Designing a Three-Helix Face Against a Mixed Polar and Greasy Site

The chemical problem here is a site with two characters. One part is a polar loop, with amide and hydroxyl side chains, exposed backbone and a positively charged arginine. Beside it runs a helix offering a methionine, a proline and a tryptophan, with serines and a second arginine among them. A binder has to satisfy the polar groups and the charge while also covering the greasy surface, and one small helical protein must do both at once.

The target is a carph-isopro domain-containing protein from Bradyrhizobium elkanii, and the sequence shown may be only one domain of it. The binder is a minibinder of 92 residues. Structures and effects on binding alike are computed here, and none of them has been measured.

Target sequence: MTKRLSTIEEVISELGGPKAVAELTNRTSQSAVPMWKSRQRFPASTYAVMKAALRSHGADAPDSLWNNMVEAS

Starting design: MSDDERFERFLRLALRAARIQRELARRKGNRGDEEDADALIEIVEDALRTGEVADELLDIFVRLVNNVLGGGPVDAEILRAVRRRRERRRRR

Backbone model:
Amino acid sequence: MTKRLSTIEEVISELGGPKAVAELTNRTSQSAVPMWKSRQRFPASTYAVMKAALRSHGADAPDSLWNNMVEAS
Amino acid sequence: MSDDERFERFLRLALRAARIQRELARRKGNRGDEEDADALIEIVEDALRTGEVADELLDIFVRLVNNVLGGGPVDAEILRAVRRRRERRRRR
């Protein structure tokens, strides 16, 4: 059964907290994850690695947390 | 110096700190850190332009300045001005 998360904060907590998420996404600045929380959006570049990490935790979250509208060009 | 002037000075310190982070990220080839620094720069520039900024971002800016520039640039007068501005916004 997949845990369905719905918020930025739930995803961060599930993945082990701000420091763990920063490491997962190869961010070295401590301001990255707090900024994402304030904006209520993860950077699109983190989508693949974070969705994979959530899957390994038996969890999922809406694509909208990554501003998931893929614009056709 | 007025509270608005102190707030603006604080934002300019945050802008300087974010630009240093961007340069460090570029030198390390860390595109994620560079992306985040670009976003921080845009946020601070918007705050300078509008005079409006979310409370969570103010806390981020204080941490950013301290981490990048050291604790000296954000003195007690600036911190008090930032807190007074936050309190005024919360009244609404």
């Amino acid at each position: 059964m997949t845990k369905r998360l719905s918020t930025i904060e739930e995803v961060i907590s599930e993945l082990g907290g701000p420091k763990a998420v920063a490491e997962l996404t190869n961010r070295t600045s401590q301001s990255a994850v707090p900024m994402w929380k304030s904006r209520q959006r993860f950077p699109a570049s983190t989508y693949a690695v974070m969705k994979a990490a959530l899957r390994s935790h038996g969890a999922d979250a809406p694509d909208s947390l990554w501003n998931n509208m893929v614009e056709a060009s | 110096m007025s509270d608005d002037e102190r707030f603006e000075r604080f934002l300019r310190l945050a802008l300087r700190a974010a630009r240093i982070q961007r340069e460090l990220a570029r030198r390390k080839g860390n595109r994620g850190d560079e992306e985040d620094a670009d976003a921080l720069i845009e946020i601070v520039e918007d705050a300078l332009r509008t005079g409006e900024v979310a409370d969570e971002l103010l806390d981020i800016f204080v941490r950013l300045v301290n981490n990048v520039l050291g604790g000296g640039p954000v003195d007690a007068e600036i911190l008090r001005a930032v807190r007074r501005r936050r309190e005024r916004r919360r009244r609404r």

On the target, N26, R27, T28, S29 and Q30 form the loop, and S31, A32, P34, M35, W36, S38 and R39 lie on the helix. P43, in another loop, and S45 sit nearby. The binder meets them with the end of its helix 1, the loop after it, and helices 2 and 3. Each design below was made from the best design so far, and replaced it only if it was predicted to be better.

The first design carried a single mutation, N30H, in the binder's loop between helices 1 and 2. It was disfavored by the calculation, so the start was kept. N30 had hydrogen-bonded through its side chain to the backbone of target N26. H30 made no steady contact, and nearby D33 lost its packing on T28. Probably the histidine ring could not stand in for the smaller amide.

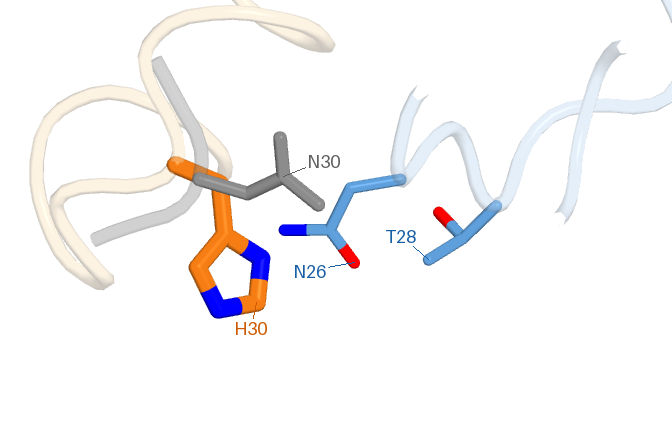
Close-up of N30H, with the old side chain in gray, the new one in orange and target residues N26 and T28 in blue. Here and below, any dashes link polar atoms that lie close in one sampled model; the text goes by what most predictions agree on, which may be fewer bonds.

Next came Q21N on helix 1, D36S on helix 2 and E56N on helix 3, made together. The combination was predicted to be badly damaging and was dropped. Q21 had hydrogen-bonded to S29, E56 had only grazed S38, and D36 had paired its charge with R27, hydrogen-bonded to W36 and packed against M35. None of the three new side chains was placed with confidence. Serine has no charge to offer R27, which may be part of the reason, but the mutations were not separated.

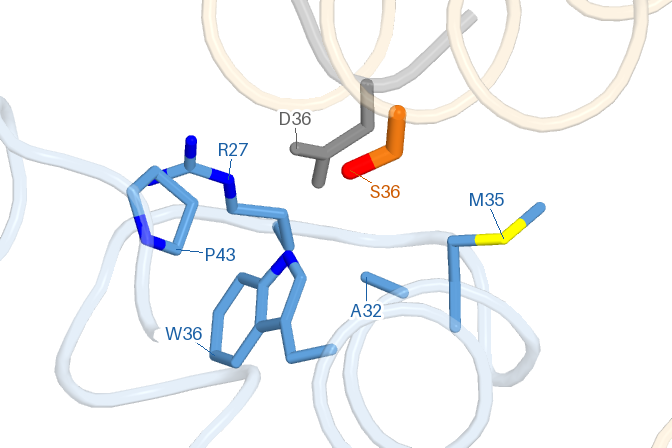
Close-up of D36S, with target residues R27, A32, M35, W36 and P43.

Q21M, N30S and D33E were then combined, covering helix 1, the loop and the start of helix 2. This design came out behind in the prediction, and the best design so far was unchanged. M21 merely brushed S29 where Q21 had hydrogen-bonded, and S30 lost the bond to the backbone of N26. E33 kept both hydrogen bonds of D33 to T28, one to its side chain and one to its backbone, but not the packing on R27 and T28. A likely factor is that methionine cannot replace the polar amide of Q21.

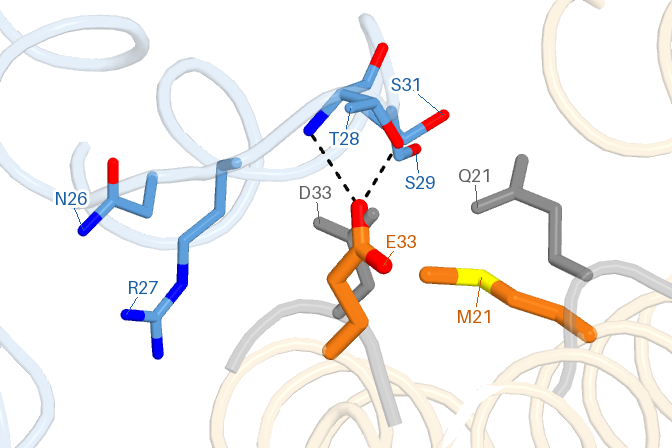
Close-up of D33E and Q21M, with target residues N26, R27, T28, S29 and S31.

Another design joined N30S and D33T to two helix 3 mutations, L57H and I60L. It was strongly disfavored by the calculation and was not carried forward. L57 had packed on S38, and I60 on P34 and M35, while N30 and D33 had held the loop by hydrogen bonds. The model gave no reliable placement for any of the replacements, so the contacts cannot say which mutation did the harm. One suspicion is D33T, which removes a negative charge beside R27.

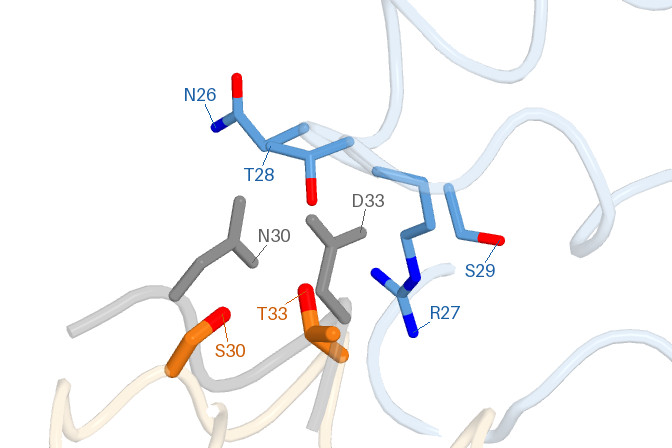
Close-up of D33T and N30S, with target residues N26, R27, T28 and S29.

L57M was tested alone, on helix 3. It was favored by the calculation and became the best design so far. L57 had packed on S38, and M57 did the same, so the listed contacts do not explain the gain. Methionine is unbranched and more flexible than leucine, which may let it settle better here, but that is only a guess.

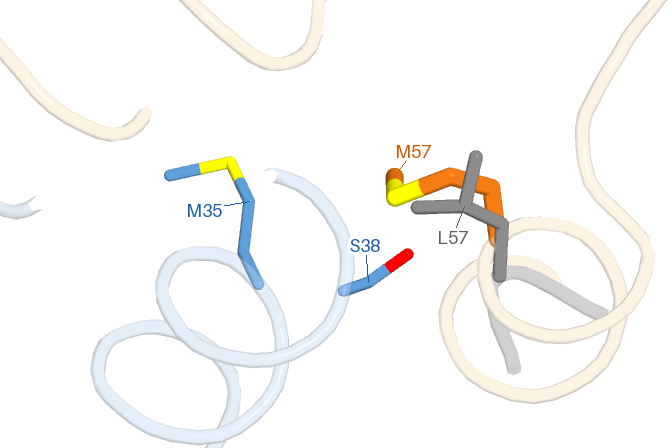
Close-up of L57M, with target residues M35 and S38.

L40A, also a single mutation, lies in the middle of helix 2. It was predicted to be severely damaging, and L40 was retained. The leucine had packed on M35, whereas A40 hardly reached it. The simplest inference is lost greasy surface: alanine is too small to cover the methionine. Because nothing else changed, this result can be assigned to position 40.

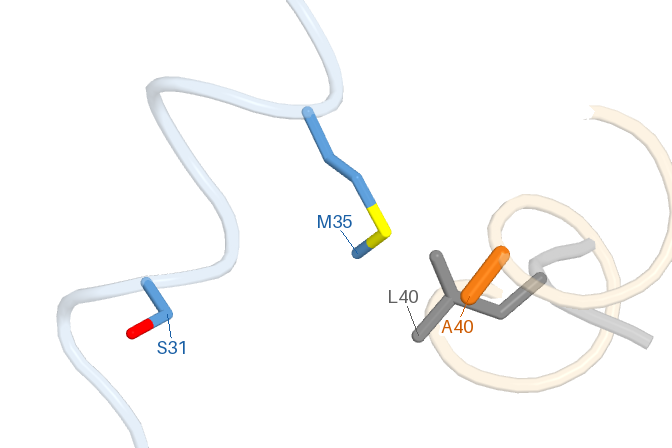
Close-up of L40A, with target residues S31 and M35.

The same position changed again in a group of four: D38E and L40F on helix 2, N67D on helix 3 and G71E in the loop beyond it. Together they were predicted to be advantageous, and all four were carried forward. F40 packed on S31 as well as M35, perhaps because its aromatic ring is larger than leucine. D67 only skimmed Q30 and S31, and positions 38 and 71 had no steady contact before or after. I60 lost its packing on M35, so the gain came despite a loss, and no single mutation can claim it.

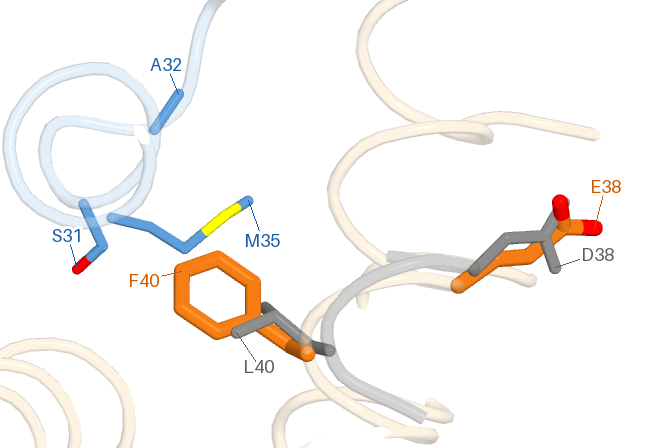
Close-up of L40F and D38E, with target residues S31, A32 and M35.

D33L, A39D and F40Q, all on helix 2, were made together. The design fell far behind in the prediction and was set aside. Before, D33 had hydrogen-bonded to T28, A39 had packed on M35, and F40 had packed on S31 and M35. None of the replacements had a dependable position. The mutations swap polar for greasy at 33 and greasy for polar at 39 and 40, a plausible mismatch with this surface, though the share of each is unknown.

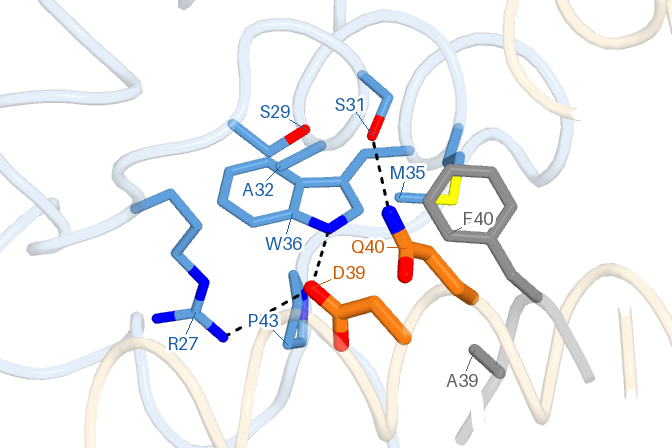
Close-up of A39D and F40Q, with target residues R27, S29, S31, A32, M35, W36 and P43.

K28R on helix 1 was combined with D33N, E35D and A39F on helix 2. The calculation disfavored the set heavily, so the best design so far stood. N33 kept the hydrogen bonds to T28 but not the packing, and F39 packed on M35 and also R39. R28 lost a glancing contact with T28. The most conspicuous loss was at 35, where E35 had formed a salt bridge with R27 and a hydrogen bond to S45, and D35 formed neither. Aspartate has the same charge on a shorter side chain, so it may simply fall short.

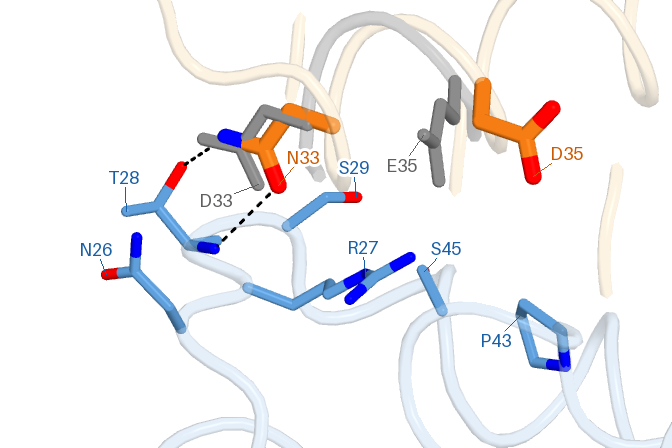
Close-up of D33N and E35D, with target residues N26, R27, T28, S29, P43 and S45.

G32V and E35Q, near the start of helix 2, were paired with I60L on helix 3. This too was predicted to be highly damaging, and none of it was kept. G32 had just touched R27, E35 had held R27 and S45, and I60 had packed on P34. No replacement was positioned confidently. Glutamine is about as long as glutamate but uncharged, so it could not restore the salt bridge, which may have contributed.

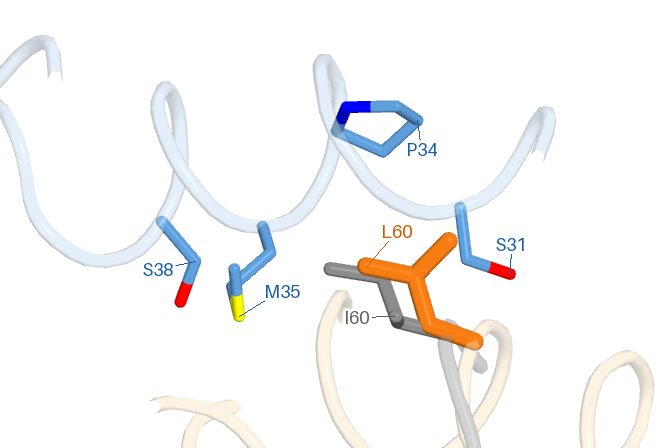
Close-up of I60L, with target residues S31, P34, M35 and S38.

The same three positions were then given G32Q, E35N and I60V. The result came out far behind in the prediction, and the previous best remained. Q32 gained packing on R27, and V60 kept the packing of I60 on P34. N35, however, had no steady contact in place of the salt bridge and the hydrogen bond, and D36 exchanged packing on W36 for packing on A32. Asparagine is both shorter than glutamate and neutral, a reasonable but unproven explanation.

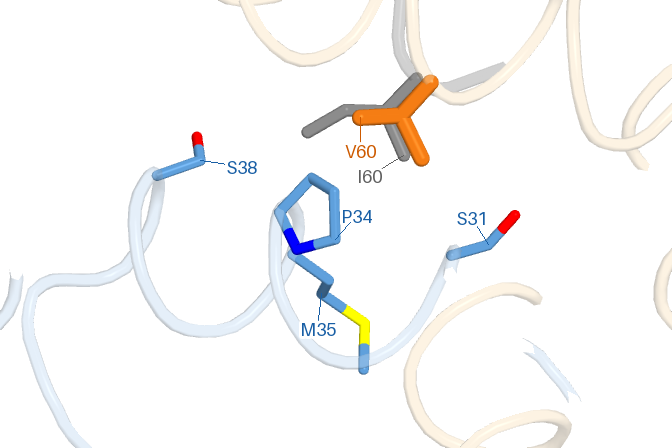
Close-up of I60V, with target residues S31, P34, M35 and S38.

I60V returned in new company, with A39V on helix 2 and E56S on helix 3. This design was favored by the calculation, and its three mutations were carried forward. V39 packed on R39 as well as M35, V60 packed on M35 as well as P34, and S56 hydrogen-bonded to S38, which E56 had only grazed. K28 also gained a hydrogen bond to T28, and the backbone of M57 gained one to S38. Valine's extra greasy surface over alanine may have helped at 39, but the gains arrived together.

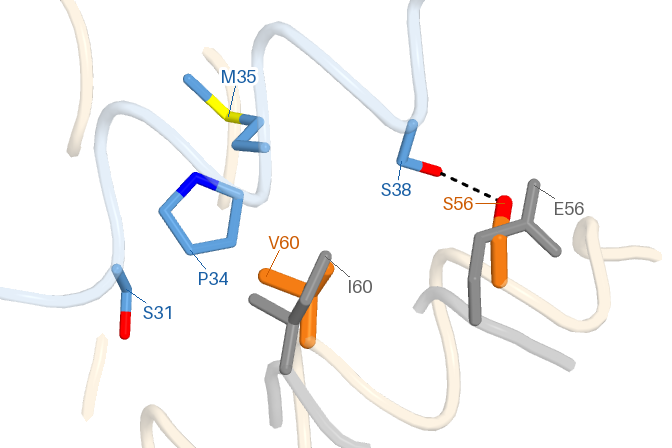
Close-up of I60V and E56S, with target residues S31, P34, M35 and S38.

V44A and D46R on helix 2 were joined by R83E on helix 4. The trio was predicted to be advantageous and became the best design so far. None of these positions had a steady target contact, before or after. The contacts therefore do not explain the improvement, and it should not be read as a new interaction with the target.

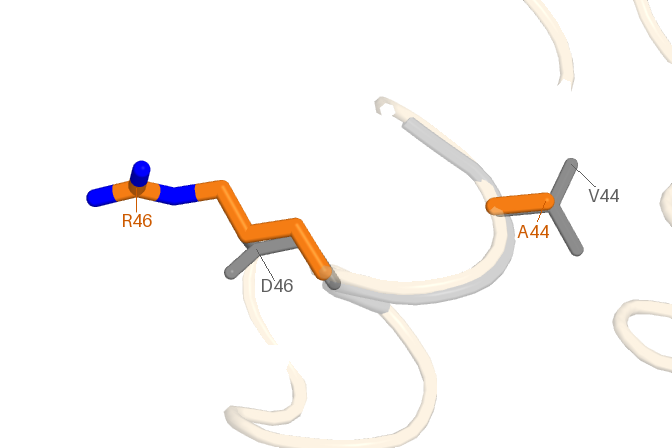
Close-up of V44A and D46R, with no target residue close enough to be drawn.

D33K and V39M on helix 2 were combined with M57F on helix 3. The design was strongly disfavored by the calculation and was discarded. D33 had hydrogen-bonded to T28, V39 had packed on M35 and R39, and M57 had packed on M35 while its backbone bonded to S38. The new side chains could not be located with confidence. Lysine puts a positive charge near R27, where repulsion is a fair suspicion, but the three effects remain tangled.

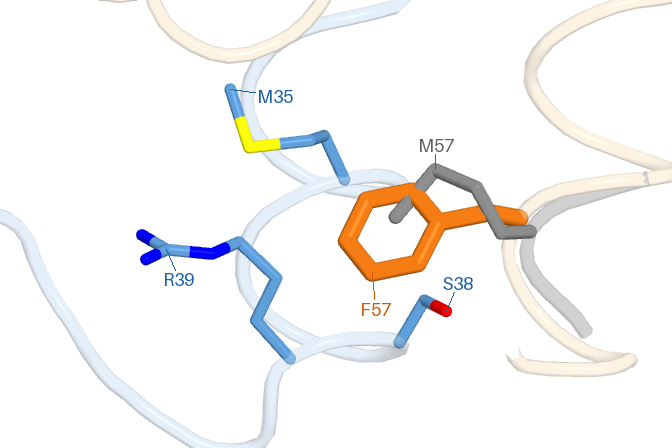
Close-up of M57F, the variant laid onto the earlier design's pose, with target residues M35, S38 and R39.

E35D appeared again, this time with S56A and R63Y on helix 3. The set was predicted to be very damaging, so the earlier residues stayed. D35 again lost both the salt bridge to R27 and the hydrogen bond to S45. A56 lost the hydrogen bond to S38, as expected for a side chain with no hydroxyl. Y63 packed on P34 but gave up Q30 and S31, which R63 had also covered. Packing by D33 on T28 and by D36 on R27 disappeared too.

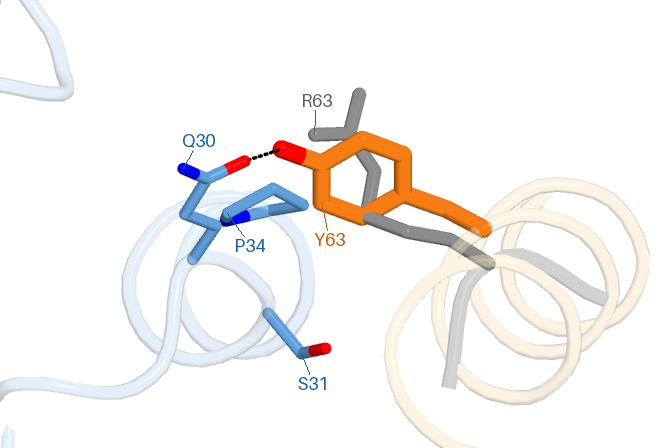
Close-up of R63Y, with target residues Q30, S31 and P34.

D33H, F40Y and I43T, all on helix 2, formed the next combination. It landed far behind in the prediction, and the best design so far was unchanged. H33 packed on R27, T28 and S29 but kept only the hydrogen bond to the backbone of T28. Y40 gained one to the backbone of S31 and held M35, but lost its packing on S31. T43 lost the packing of I43 on R39, perhaps because threonine is smaller and more polar. Hydrogen bonds from Q21 to S29 and from N30 to N26 also vanished, as did D36's packing on R27.

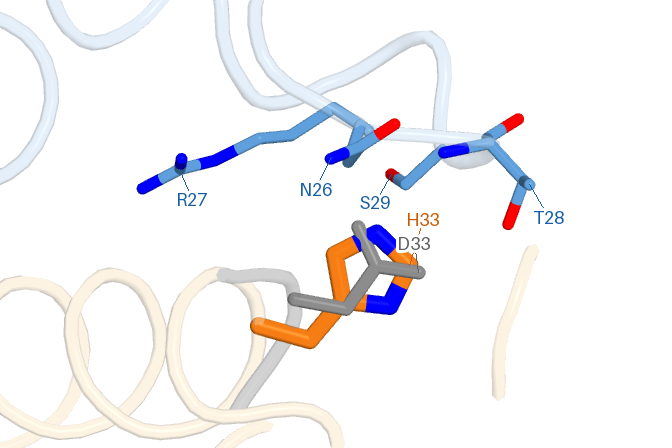
Close-up of D33H, with target residues N26, R27, T28 and S29.

Q21D and L24E on helix 1 were combined with D59E and R63N on helix 3. The group was predicted to be tolerated, with about the same result as before, and so did not replace the best design so far. D21 only brushed S29, and N63 only S31, where R63 had packed on Q30, S31 and P34. Positions 24 and 59 made no steady contact either way. The weakened contacts may matter little, or other effects may have offset them.

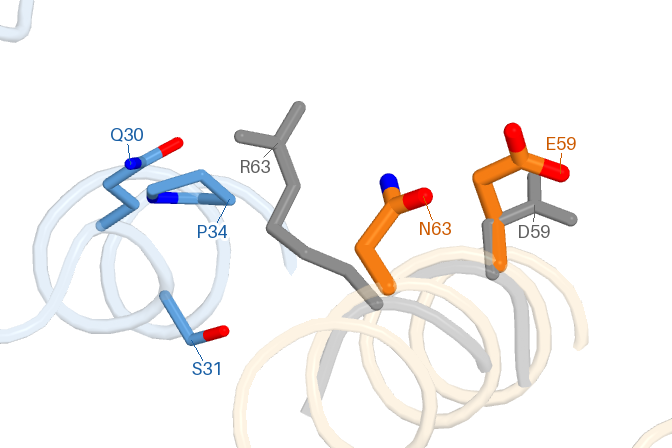
Close-up of R63N and D59E, with target residues Q30, S31 and P34.

The overall best is therefore the design that added V44A, D46R and R83E to the earlier gains L57M, D38E, L40F, N67D, G71E, A39V, E56S and I60V. It is predicted to bind far better than the start, with a confidently modelled interface.

Final design: MSDDERFERFLRLALRAARIQRELARRKGNRGDEEDAEVFIEIAERALRTGEVADSMLDVFVRLVNDVLGEGPVDAEILRAVERRRERRRRR

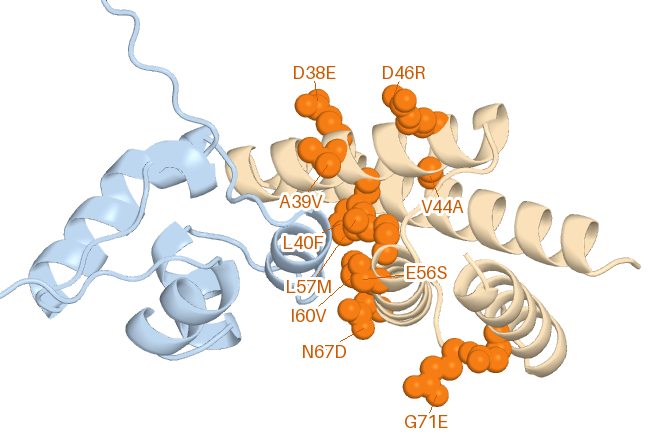
The whole final complex, with the target in pale blue, the binder in pale orange and the side chains that differ from the start as orange spheres.

What this target wants from a binder, as far as the predictions go, is a polar, acidic patch beside a greasy one. Facing the loop, they favor keeping D33 for T28, and E35 and D36 for R27. E35 also reaches S45, and D36 also meets M35 and W36. Every replacement tried at these three positions was in a design that came out behind, though always alongside other mutations. At 35, neither a shorter acid nor a neutral amide served in those sets. N30 is best left as asparagine: histidine alone was disfavored. Q21 is less certain, since aspartate there was tolerated in one combination.

Facing M35, the predictions favor a large greasy side chain at 40. Alanine alone was strongly disfavored, and phenylalanine belonged to a favored set. Methionine at 57 is the other mutation supported on its own. Valine at 39 and 60 and serine at 56 look suitable, but they were favored as a group, and valine at 60 also appeared in a design that fared badly. R63 covers Q30, S31 and P34, yet its loss was tolerated in one set. The things to avoid are trimming the greasy contact at 40, putting a charge at 39, and giving up the acids that face R27. Finally, mutations away from the interface can shift the prediction too, for reasons the contacts do not reveal.